Sequence edits in a minibinder designed against MazG nucleotide pyrophosphohydrolase

The target is MazG nucleotide pyrophosphohydrolase from the Terrabacteria group, possibly a single domain of the protein.

Target sequence: MPDHSAAVRAFHEAIGMELPDTPQLPSLAVQALRQTLLQEEYTELQAAVNAGDLVAIAQEAADLLYVTYGLCLTYGIDLNPVFAEVHRANLAKTTGPRRADGKQLKPADWQPPDVASVLAQQAPPFRDA

Starting binder sequence: DELEEKIEDLVRDLPPKDREKMLELFEKLAEEDDSEKILKIALELIKIAVKNDDHGIMAKLGFFNLMEKLGIDDEILIILTKKYSEIRKQLKEA

In silico complex, binder last:
């Protein structure tokens, strides 16, 4: 599978946009820009779903994913390891016991996603030479 | 130099009248201090950009990046990004 975060980063660099190196809040203008991009792509996906147009659904889903990675990059976030941690937590929920009525329970040792630690690893300290 | 290159990239493939108009507007924008006039000029730039926008995400990002590098205030940039989306939606519905 291609590295979606790296691919979207390459696109932004090709159009000359500067991206932060570490997780941080960008300017309010950038925040507004990214919110409008998300809203637009979600609206297009919704229209495609309502029309039953499978090709458009696939395209607009990919576009929504693309702008989501772009949002994270402008916040200095590498989404790939964040997604992996969320996936770990979600999948782990399915490994617990079943109650007598059939309800799937979380395992007793289930841990929620630790996104704070994942983000902290993306801002390594600058070492002395 | 880098800024001039970005402007040239934006106007390169425009119809000649739109390219000439957009270059004129960029010159006016570079010398303008008044926020209300800056907004008016930037809105005219948006109309040309949206009219010629075949690429969607790339065109909007490129336009916003250029406005930011020109030193346009955040308050104005927020207005412009919302107007870009609004004008584009209106053209799709026409």

All structures and outcomes described here come from computation, and none has been measured in an experiment.

Variant 1 changes the starting binder, which is the first baseline, from K to Q at position 6, D to N at position 74 and I to W at position 78. Binder K6 grazes target G16, while D74 and I78, in the binder's fifth helix, rest against target A29, with I78 also reaching L28 and A32. The combination is computed to be strongly unfavorable. No reliable binding mode emerges. Tryptophan may be too bulky for this stretch of target helix, although the other edits could contribute.

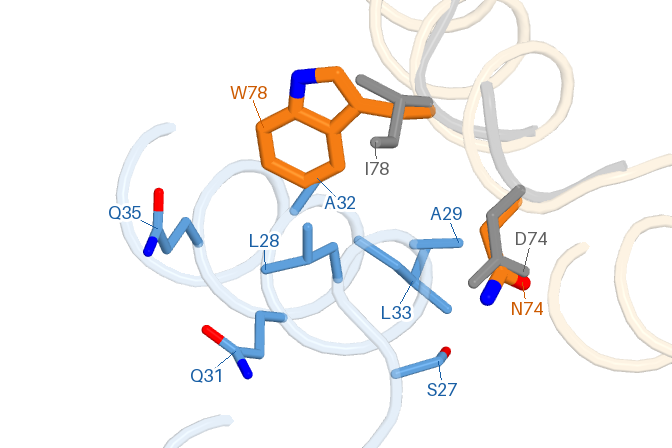
I to W at 78 and D to N at 74, overlaid on the earlier design's pose near target L28, A29 and A32, with old side chains gray, new ones orange and target residues blue. These views use one predicted model apiece and draw its polar contacts as dashes; a bond that most other predictions lack is treated as absent in the text.

Variant 2 has the single edit I to L at position 78, replacing the side chain that meets target L28, A29 and A32. It is expected to reduce affinity, and the binder's placement becomes uncertain. Since both residues are nonpolar and equal in size, the fit probably depends on where isoleucine branches.

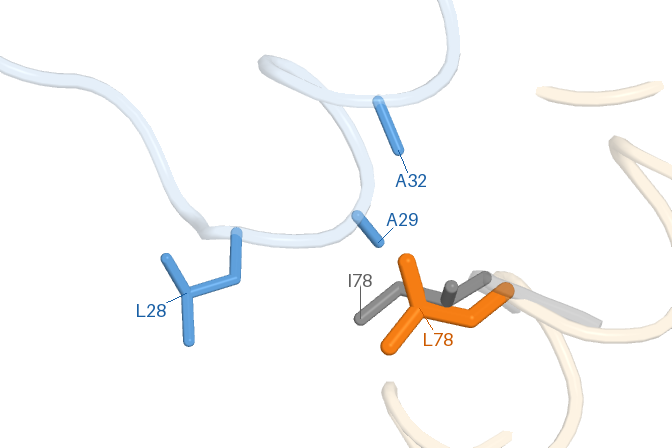
I to L at 78, with target L28, A29 and A32.

Variant 3 pairs L to W at position 61 with E to D at position 68, both in the binder's fourth helix. L61 nestles among target I15, M17 and L37, and E68 brushes target S27 and V30. The edits are predicted to destabilize the complex severely, leaving no dependable pose. Crowding of a leucine-sized hydrophobic site is plausible, but neither edit is tested alone.

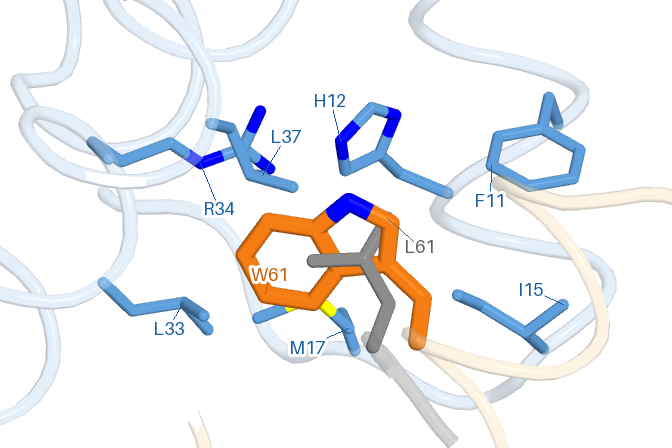
L to W at 61, with target I15, M17 and L37.

In variant 4, the edit is F to L at position 64, where the binder's ring lies across target A29, V30 and L33. The substitution is computed to be unfavorable. The complex cannot be modelled with confidence, which suggests that leucine covers this nonpolar surface less well than a broad, flat ring.

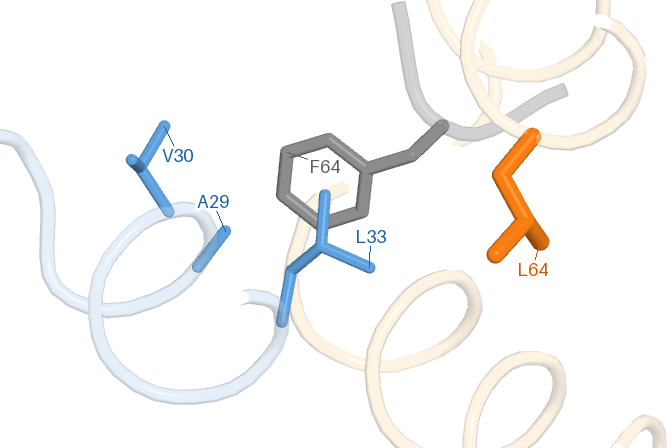
F to L at 64, with target A29, V30 and L33.

Variant 5 introduces M to A at position 58, a fourth-helix site touching target F11 and I15. This edit is predicted to stabilize the complex and is carried into the baseline. A58 retains only the F11 contact, but neighboring binder I57 now reaches target D63. Removing a long side chain may let the helix settle more comfortably against the target.

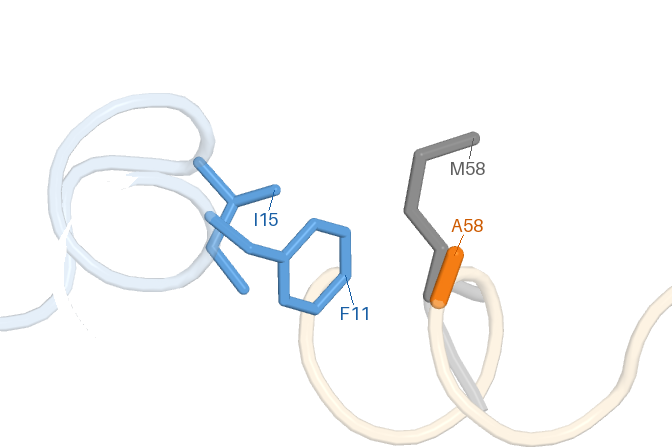
M to A at 58, with target F11 and I15.

Variant 6 combines H to N at position 55, I to V at position 57 and S to Y at position 85. Binder H55 sits in a loop without a persistent partner, I57 touches target E41, D63 and V67, and S85 hydrogen-bonds to target E40. Predicted affinity is essentially unchanged, so the baseline stays. N55 remains unengaged, V57 loses D63, and Y85 leans on E40 without the hydrogen bond. These sites appear tolerant, unless opposing effects cancel.

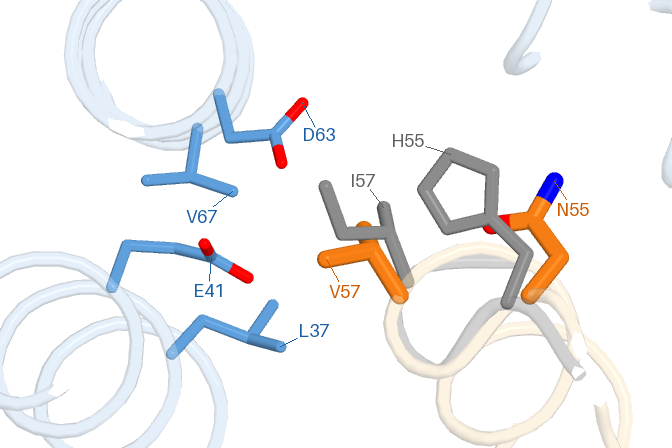
I to V at 57 and H to N at 55, with target E41, D63 and V67.

Variant 7 carries I to H at position 57, A to V at position 58 and G to M at position 62. Binder I57 contacts target E41, D63 and V67, A58 contacts F11, and G62 has no regular partner. The set is computed to be neutral and is not adopted. H57 hydrogen-bonds to E41 and keeps V67, V58 keeps F11, and M62 reaches target I15. Added contacts thus need not bring a net gain.

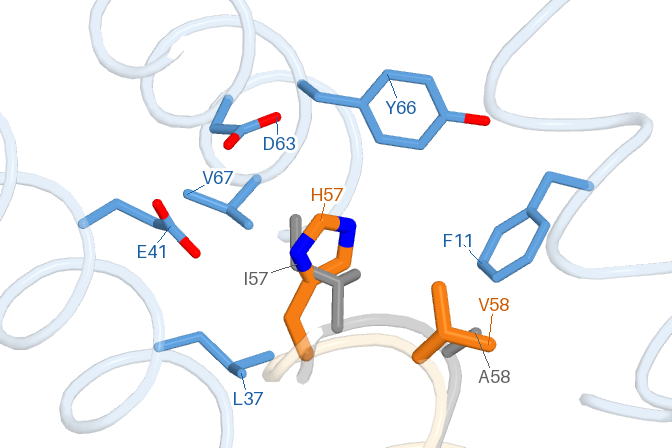
I to H at 57 and A to V at 58, with target F11, E41 and V67.

Variant 8 makes the edits E to Q at position 68, D to E at position 74 and I to L at position 78. Binder E68 skims target V30, D74 touches A29, and I78 covers L28, A29 and A32. Together they are expected to reduce affinity. Q68 still only skims V30, while E74 gains hydrogen bonds to target S27 and the backbone of L28 and A29. However, L78 makes only glancing contact, and binder T81 loses its hydrogen bond to target T36. As in variant 2, leucine probably fits poorly.

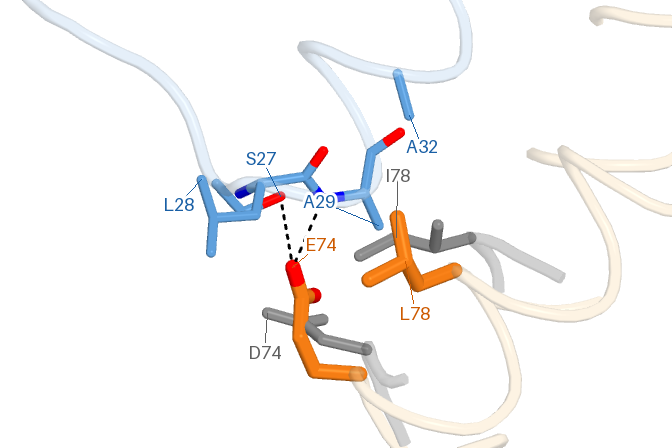
D to E at 74 and I to L at 78, with target S27, L28, A29 and A32.

Variant 9 tests E to L at position 68, whose glutamate just reaches target V30. No appreciable change in stability is predicted, and the baseline is retained. L68 finds no lasting partner, suggesting that a nonpolar side chain has little to gain at this edge.

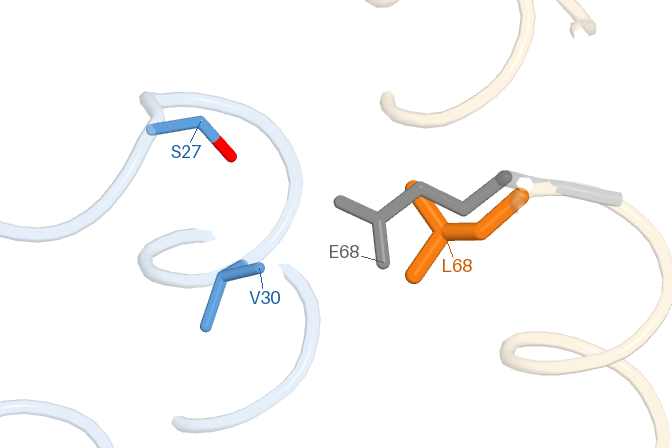
E to L at 68, with target S27 and V30.

Variant 10 joins G to Q at position 62 with N to F at position 65. Binder G62 is unengaged, whereas N65 touches target M17 and hydrogen-bonds to the backbone of I15. The pair is computed to be favorable and becomes part of the baseline. Q62 now meets I15, F65 lies against target G16 and M17, and binder K6 gains contact with I15 and a hydrogen bond to the backbone of target A14. Fuller coverage of this helix end and loop may explain the gain, which cannot be assigned to either edit.

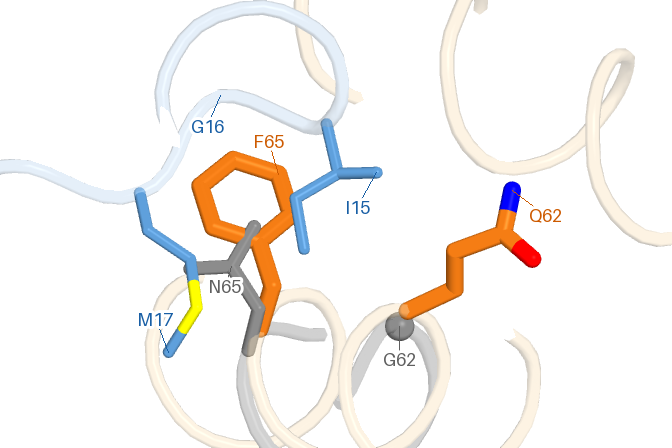
N to F at 65 and G to Q at 62, with target I15, G16 and M17.

Variant 11 contains K to M at position 60, F to L at position 64 and S to I at position 85. Binder K60 runs along target L33 and L37, hydrogen-bonds to T36 and forms a salt bridge with E40. F64 touches L33, and S85 hydrogen-bonds to E40. A large destabilization is predicted, with no trustworthy pose. Methionine and isoleucine cannot supply those polar bonds, and their loss probably compounds the cost of leucine at 64.

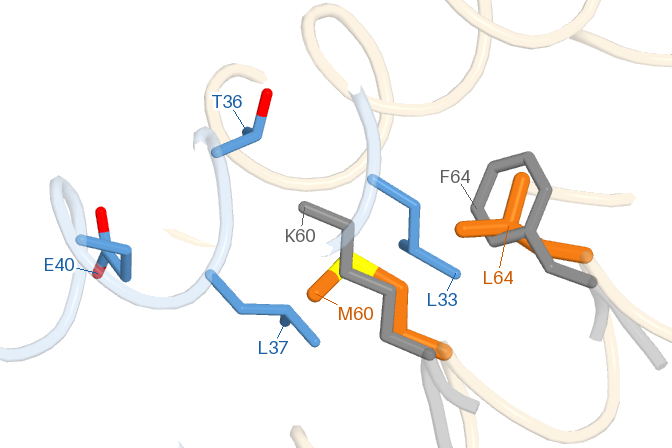
K to M at 60 and F to L at 64, with target L33, T36, L37 and E40.

Variant 12 substitutes E to Y at position 68, again replacing the faint contact with target V30. The edit is expected to reduce affinity. Y68 only brushes target E18, S27 and V30, while binder L61 loses M17, and T81 loses A32 and trades its T36 hydrogen bond for simple contact. The ring may nudge the binder out of position.

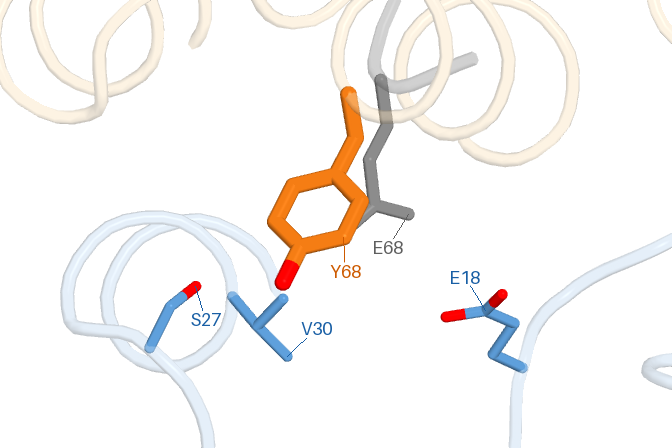
E to Y at 68, with target E18, S27 and V30.

Variant 13 has L to Q at position 77, a fifth-helix residue resting on target A29. The change is predicted to stabilize the complex and is kept. Q77 still touches A29, and binder K6 gains a hydrogen bond to the backbone of target I15. T81 shifts just as in variant 12, so that shift cannot by itself explain either outcome. Glutamine may suit a partly exposed site, but the contacts offer no clear reason.

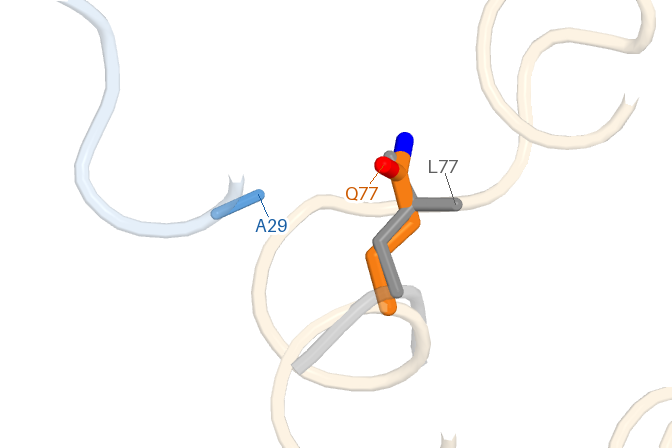
L to Q at 77, with target A29.

Variant 14 brings together K to R at position 60, F to N at position 65 and T to I at position 81. Binder K60 engages target L33, T36, L37 and E40, F65 covers I15 through M17, and T81 touches L33 and T36. The combination is expected to enhance affinity and forms the new baseline. R60 loses the T36 hydrogen bond but keeps the E40 salt bridge and both leucines. N65 touches M17 and hydrogen-bonds to the backbone of G16, where binder K6 also moves its backbone bonding. I81 spans target A29, A32, L33 and T36, so wider nonpolar coverage is a plausible, though unisolated, cause.

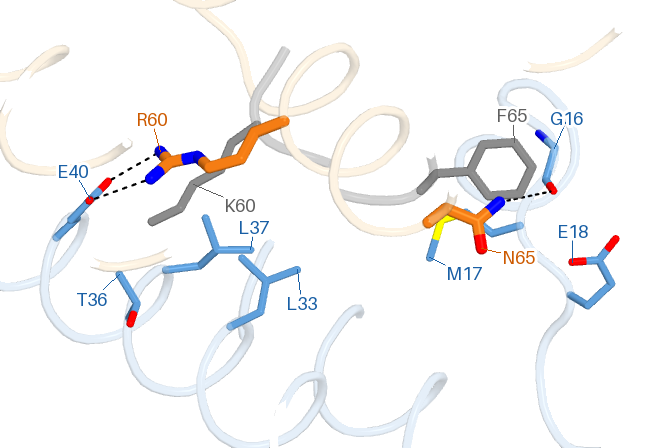
K to R at 60 and F to N at 65, with target G16, M17, L33 and E40.

Variant 15 changes E to K at position 2 and D to R at position 9. Binder E2, just before the first helix, lies near the like-charged target E18, and D9, within that helix, has no consistent partner. These edits are computed to be favorable and both enter the baseline. K2 makes no sustained contact, while R9 lies against target I15. Relief of repulsion and the added packing could each contribute.

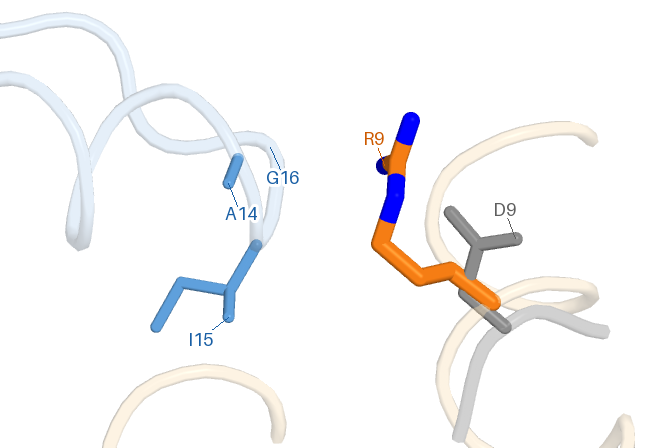
D to R at 9, with target A14, I15 and G16.

Variant 16 comprises K to Y at position 6, R to H at position 60 and Q to I at position 77. Binder K6 bonds to the backbone of target G16 and pairs with E18, R60 touches L33 and pairs with E40, and Q77 touches A29. Affinity is expected to fall sharply. Y6 merely touches G16, H60 meets only target L37, and I77 stays on A29. Losing the salt bridges to both glutamates is the likeliest cause, although several neighboring contacts also rearrange.

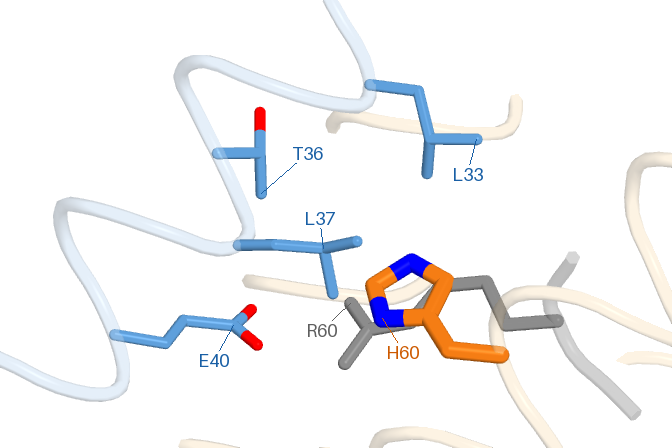
R to H at 60, with target L33, T36, L37 and E40.

In variant 17, S to K at position 85 replaces the binder serine that hydrogen-bonds to target E40. The effect is computed to be negligible, and serine stays. K85 touches E40 without forming a salt bridge, perhaps because binder R60 and R88 already pair with it.

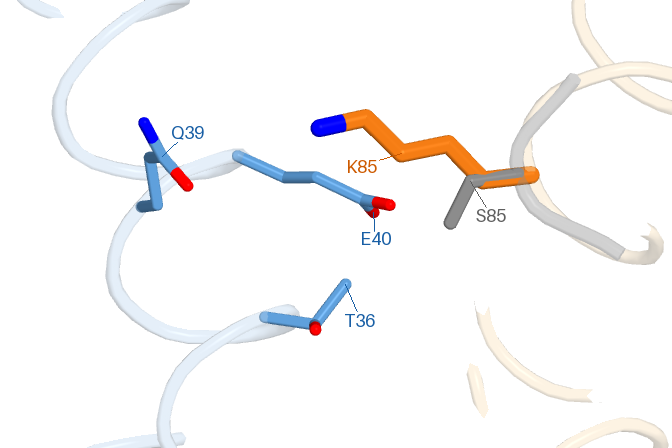
S to K at 85, with target T36, Q39 and E40.

Variant 18 couples R to P at position 60 with R to Y at position 88, in the binder's fifth helix. Both arginines form salt bridges with target E40, and R60 also touches L33. The variant is predicted to destabilize the complex. P60 only grazes target L33 and L37, and Y88 is disengaged. New contacts from binder A58, L61 and Q62 apparently cannot offset the lost charge pairing, and proline may also distort the fourth helix.

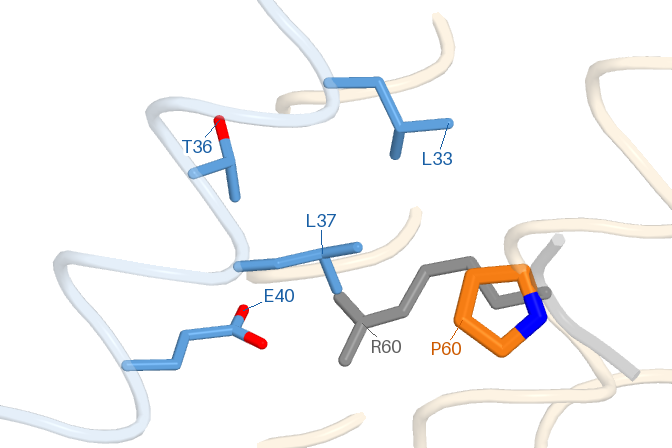
R to P at 60, with target L33, T36, L37 and E40.

Variant 19 makes the edits A to F at position 58, which faces target F11, and R to K at position 88, which pairs with target E40. The result is computed to be unfavorable. F58 still touches only F11, and K88 loses the salt bridge despite keeping its charge. Excess bulk at 58, the shorter reach of lysine, or both may be responsible.

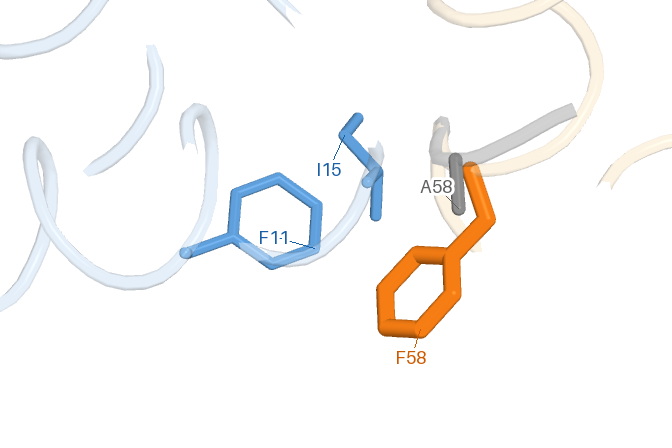
A to F at 58, with target F11 and I15.

The best design overall is variant 15, which has a confidently modelled interface and is expected to enhance affinity greatly over the starting binder. It carries E to K at position 2, D to R at 9, M to A at 58, K to R at 60, G to Q at 62, L to Q at 77 and T to I at 81.

Final binder sequence: DKLEEKIERLVRDLPPKDREKMLELFEKLAEEDDSEKILKIALELIKIAVKNDDHGIAARLQFFNLMEKLGIDDEIQIILIKKYSEIRKQLKEA

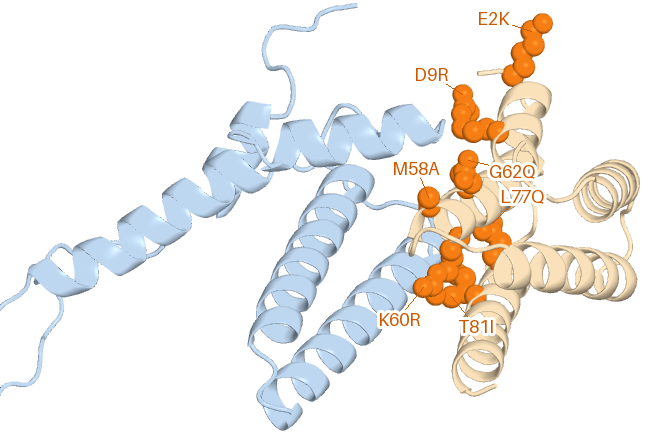
The final complex, with the target pale blue, the binder pale orange and side chains that differ from the start as orange spheres.

For this target, the predictions favor a closely fitted nonpolar center on the binder's fourth and fifth helices. Binder F64 against target L33 and I78 against L28 and A29 have the clearest support, since leucine alone is unfavorable at either site. The best design also places L61 against target I15 and M17, and I81 along A32, L33 and T36. Alanine is preferred to methionine at binder position 58, facing target F11, and glutamine to leucine at 77, beside target A29.

Around this center, the predictions favor long, positively charged side chains near the target's glutamates: binder R60 and R88 at E40, and K6 at E18. Binder K69 and K92 add salt bridges to target E18 and E44, although neither is varied. Binder R9 and Q62 help cover target I15, and positions 57, 65 and 85 appear to accept several kinds of side chain.

The predictions argue against tyrosine at binder position 68 and, on the less direct evidence of combined edits, against large aromatic residues at 58, 61 and 78, loss of positive charge at 6 and 60, replacement of R88, and an acidic residue close to target E18.